Mutating a nanobody against a Clostridium phage XkdN-like protein

The target is a phage XkdN-like protein from Clostridium: MQLTIENLLESKGIIEGETGVKTTNLGIKRLGGEITIQSLDPKKLEQILKEANSGKSTLELNKKIIYMSVIDPNLKDNELLKGYGCKNNPYEIVEKIFTITEIGIIADKIAKLNGLDDVKNLEDFVVEIKN

The starting nanobody, numbered sequentially along its chain, is: QLQLVESGGGLVQAGGSLRLSCTASGSSRPMGWFRQGPGKEREFVAYITASGSNTYYADSVKGRFTISRDNAKNTLYLQMNSLKSEDTAVYYCAAITTSNYFLFDVWGKGTRVTVSS

All structures and binding outcomes here are computed predictions, not measurements.

Could Y47V/S51Y weaken the interaction with the target? In the starting nanobody, our first template, Y47 rests against target L49 and L116 and hydrogen-bonds to the L116 backbone, while S51 touches target V119.

Result: Yes, it likely weakens it. The mutant cannot be placed reliably on the target, and neither mutation can be blamed alone. The template stays as it is.

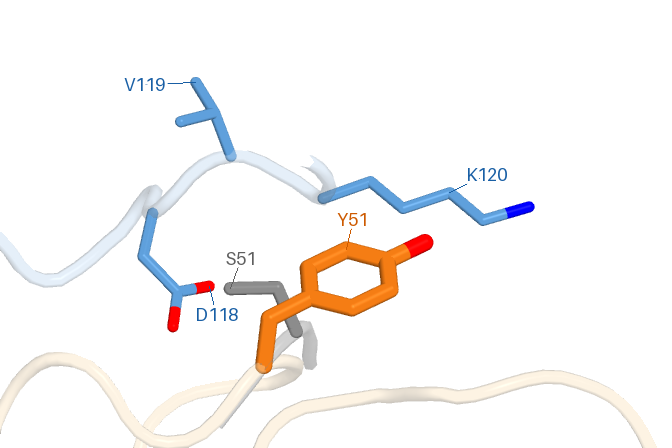
S51Y is shown beside target D118, V119 and K120, with the old side chain gray, the new one orange and target residues blue. These views use one predicted model apiece and draw its polar contacts as dashes; the discussion ignores those that don't recur across predictions.

Is binding preserved, improved or reduced by S51A, which removes the hydroxyl from the serine touching target V119?

Result: Improved, in the prediction, and this mutant becomes the template. A51 lies against target D118 and hydrogen-bonds to it through its own backbone. Binder S53 also engages D118 more closely, although binder Y47 loses its bond to target L116. A small methyl side chain may help this loop settle against the target.

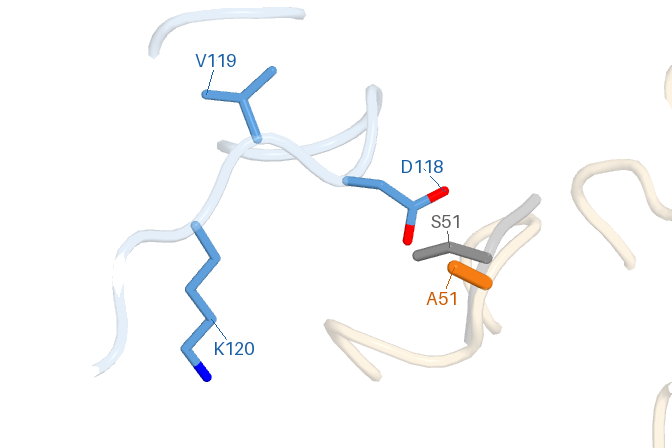
S51A is shown with target D118, V119 and K120.

What is the binding verdict on F102Y? Binder F102 nestles among target L45, I48, L49, I65, A111 and L116, and its backbone hydrogen-bonds to target N53.

Result: Unfavorable, with weaker binding predicted. Tyrosine reaches target L61 but gives up L45, L49 and the bond to N53. This hydrophobic pocket probably accommodates a polar hydroxyl poorly.

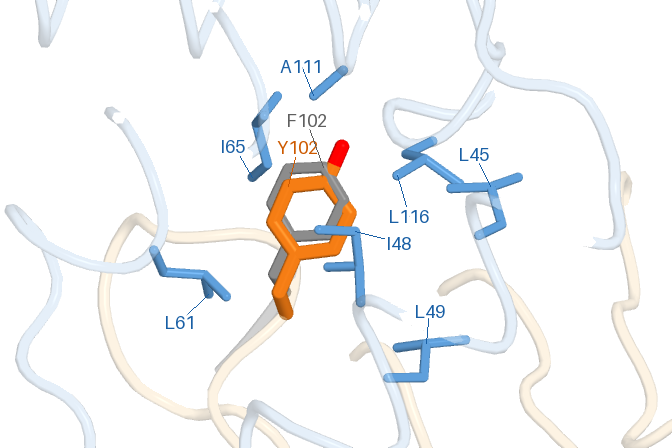
F102Y is shown among target L45, I48, L49, L61, I65, A111 and L116.

Would you regret ordering Y47L, which replaces the ring lying against target L49 and L116?

Result: Probably, as modelled binding gets worse. Leucine keeps L49 but loses L116, suggesting that the shorter, branched side chain cannot bridge these target leucines.

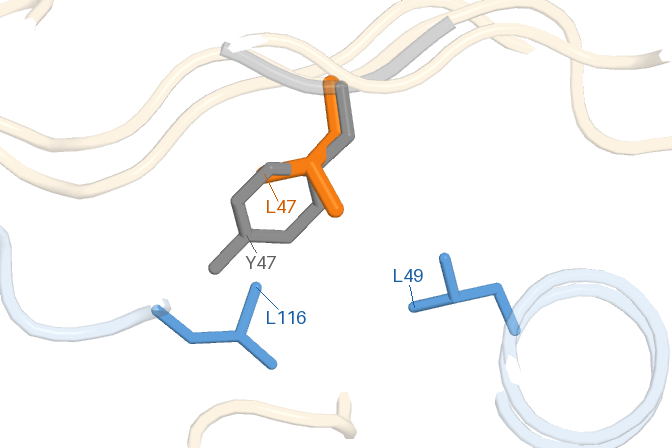
Y47L is shown with target L49 and L116.

Does N54S impair binding? In the template, N54 hydrogen-bonds to the backbone of target G115.

Result: Yes, predicted binding is impaired. S54 makes no consistent contact. Elsewhere, binder Y47 loses target L116, while binder K62 gains a salt bridge to target E46. With contacts shifting both ways, no single cause stands out.

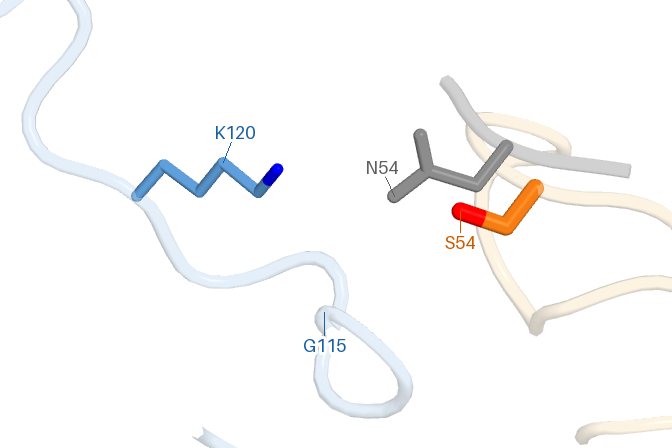
N54S is shown with target G115 and K120.

Could Y56M weaken the interaction? Binder Y56 leans on target L45 and L116 and hydrogen-bonds to the backbone of target N114.

Result: Yes, it is expected to. Methionine touches target L45 and L49 but loses L116 and the hydrogen bond. A flexible, nonpolar chain seems an incomplete substitute for a broad ring with a polar tip.

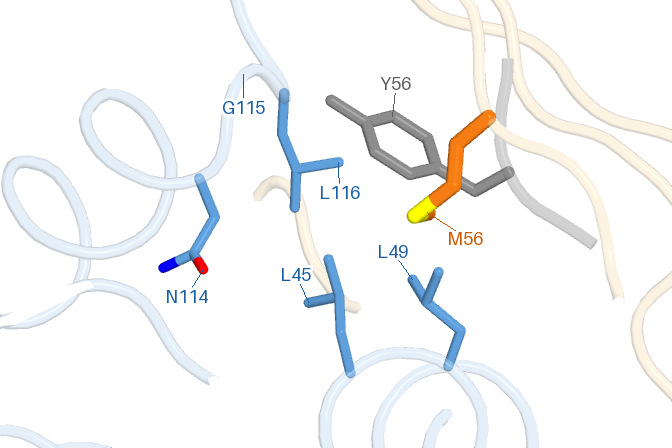
Y56M is shown with target L45, L49, N114, G115 and L116.

Is binding preserved, improved or reduced by Y47F, which removes only the hydroxyl from the ring contacting target L49 and L116?

Result: Greatly reduced, according to the prediction, with no dependable bound arrangement. The hydroxyl appears important, but the template's contacts do not explain why, since its bond to target L116 is already absent.

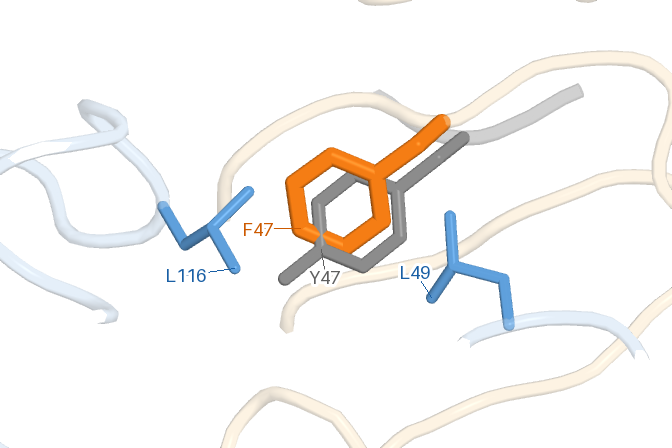
Y47F is shown beside target L49 and L116.

What is the verdict on Y101H, at a tyrosine that sits against target A111, L116 and D117?

Result: Unfavorable, with much weaker binding expected. The mutant finds no convincing position on the target. Histidine's smaller, more polar ring may cover this partly hydrophobic patch poorly.

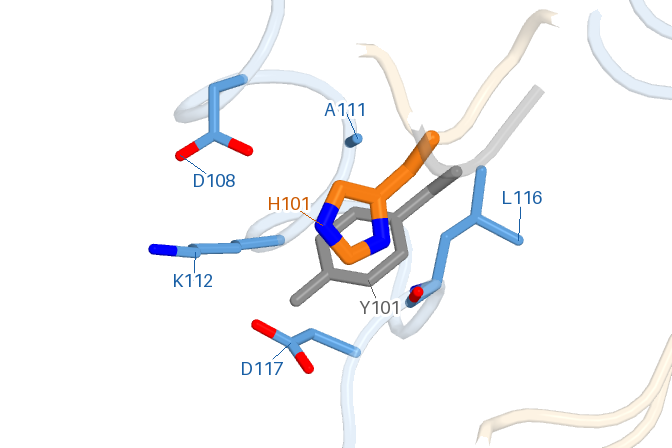
Y101H is shown with target D108, A111, K112, L116 and D117.

Would you regret ordering S53G? Binder S53 touches and hydrogen-bonds to target D118, and its backbone bonds to target D118 and K120.

Result: Probably, since predicted binding worsens. Glycine retains the backbone bonds but loses the side-chain bond and packing with target D118. That loss, perhaps with added loop flexibility, is the likely cost.

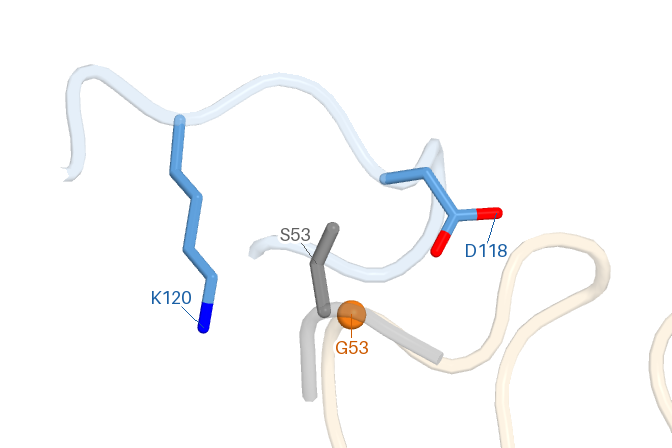
S53G is shown with target D118 and K120.

Does Y101F impair binding? It takes the hydroxyl off the ring that meets target A111, L116 and D117.

Result: Yes, computed binding is impaired. F101 holds on to target L116 and D117 but no longer reaches A111. The penalty is milder than with histidine, suggesting that the six-membered ring does much of the work and the hydroxyl completes the fit.

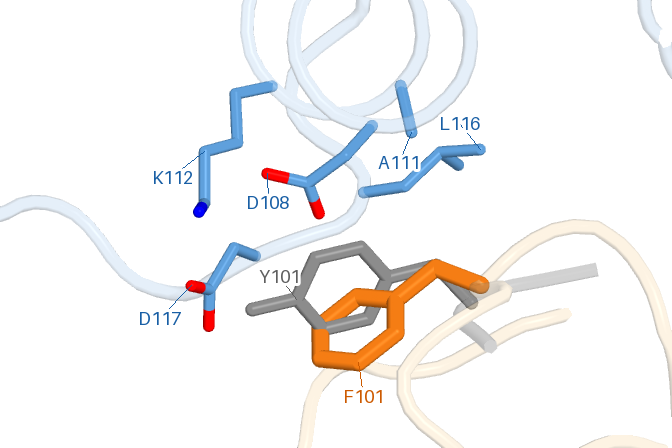
Y101F is shown with target D108, A111, K112, L116 and D117.

Could F102V weaken the interaction? The template's phenylalanine occupies the pocket lined by target L45, I48, L49, I65, A111 and L116.

Result: Yes, it is predicted to weaken it severely, and no trustworthy complex emerges. Valine is hydrophobic but probably too short to fill the space. Together with F102Y, this suggests the pocket needs both bulk and a nonpolar tip.

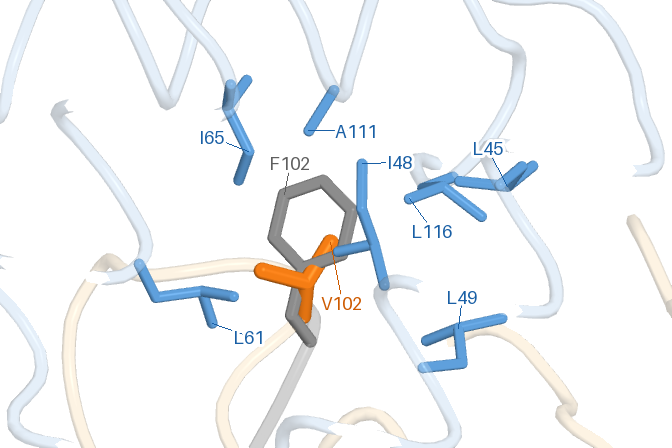
F102V is shown among target L45, I48, L49, L61, I65, A111 and L116.

Is binding preserved, improved or reduced by S28L/L103Q? Binder S28 has no lasting contact with the target, and binder L103 touches only target A52.

Result: Predicted binding improves, and both mutations join S51A in the template. Q103 hydrogen-bonds to target T58 and the backbones of target A52 and K56, while resting against A52, T58 and L61. Binder L28 makes no regular contact in this model. Glutamine's amide, which can both donate and accept hydrogen bonds, suits this polar rim, but neither mutation is tested alone, so the gain belongs to the pair.

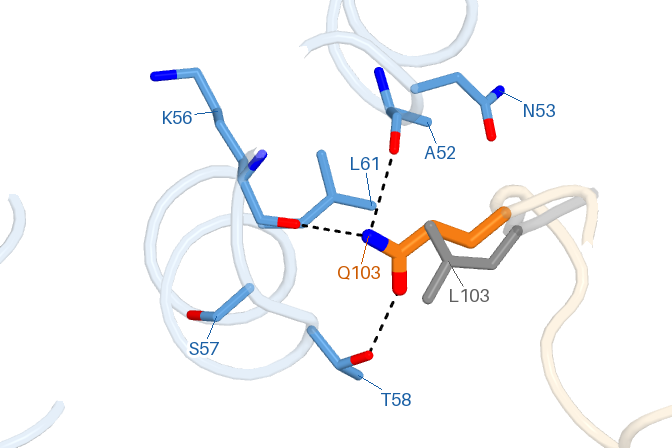
L103Q is shown with target A52, N53, K56, S57, T58 and L61.

What is the verdict on A51Y? Binder A51 touches target D118 and bonds to it through its own backbone.

Result: Unfavorable, with far weaker binding predicted. Y51 keeps those contacts, so they do not explain the drop. Farther away, binder Y47 and F102 lose target L49, and binder Y101 loses target A111. The bulky ring may shift how the whole nanobody sits.

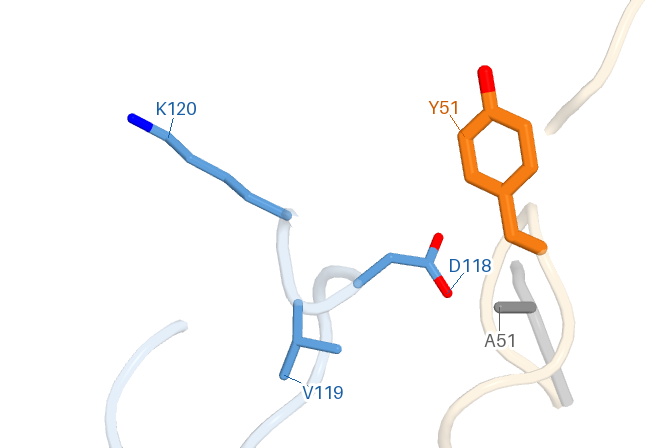
A51Y is shown with target D118, V119 and K120.

Would you regret ordering N54S on the template that now carries S28L/S51A/L103Q? Binder N54 still hydrogen-bonds to the backbone of target G115.

Result: No, it improves predicted binding, and this mutant becomes the template. S54 only grazes target D118, and binder Y56 loses target L116, so the contacts do not account for the gain. The same mutation is unfavorable without S28L/L103Q, suggesting that its effect depends on the surrounding sequence.

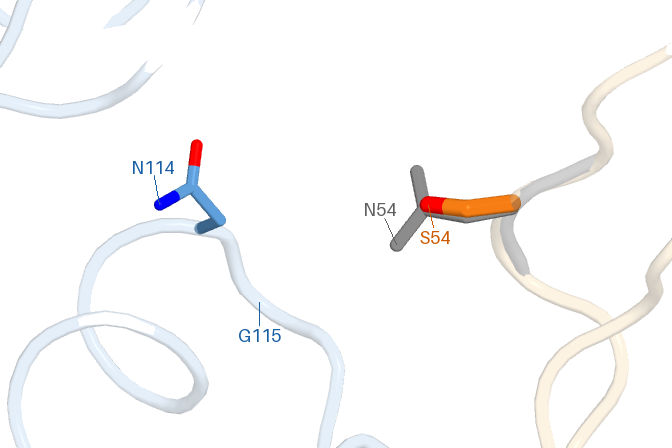
N54S is shown with target N114 and G115.

Does Y101P impair binding? Binder Y101 still lies across target A111, L116 and D117.

Result: Yes, modelled binding is badly impaired, and the mutant has no well-defined placement. Proline removes the aromatic ring and constrains the backbone, which may also displace neighboring binder F102.

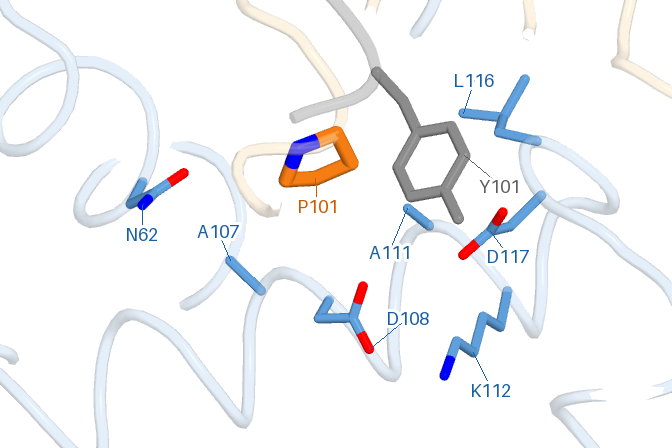
Y101P is shown with target residues including A111, K112, L116 and D117.

The best design carries S28L/S51A/N54S/L103Q and is predicted to bind far better than the start: QLQLVESGGGLVQAGGSLRLSCTASGSLRPMGWFRQGPGKEREFVAYITAAGSSTYYADSVKGRFTISRDNAKNTLYLQMNSLKSEDTAVYYCAAITTSNYFQFDVWGKGTRVTVSS

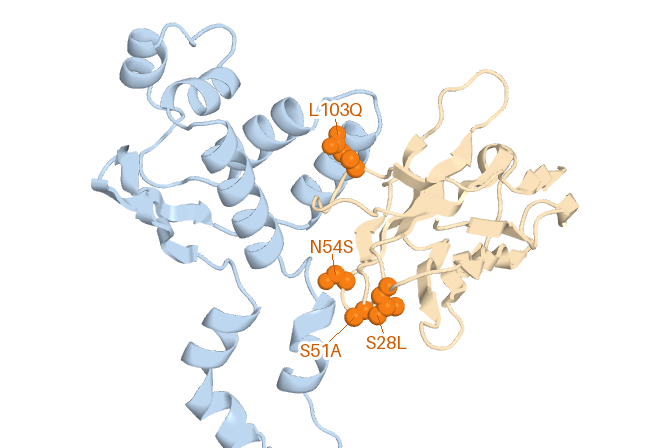
The final complex is shown with the target pale blue, the binder pale orange and side chains that differ from the start as orange spheres.

Against this target, the predictions favor an aromatic core. Binder F102 fills the pocket formed by target L45, I48, L49, I65 and L116. Around it, tyrosine fares best among the residues tried at binder positions 47, 56 and 101. In the final model, Y47 meets target L49, Y56 lies along the target helix from P42 to L49, and Y101 covers target A111, L116 and D117.

At the edges, the predictions favor hydrogen bonds and a close fit. Binder residues 49 to 53 gather around target D118, with a small alanine preferred at 51 and a serine at 53. Binder Q103 bonds to target A52, K56 and T58 and is favored together with binder L28, which touches target V119 in the final model. Serine at binder position 54 is favored only with that pair present.

The predictions argue against bulk at binder position 51, glycine at 53, a smaller or hydroxyl-tipped side chain at 102, and replacing the interface tyrosines, even with phenylalanine at 47 or 101.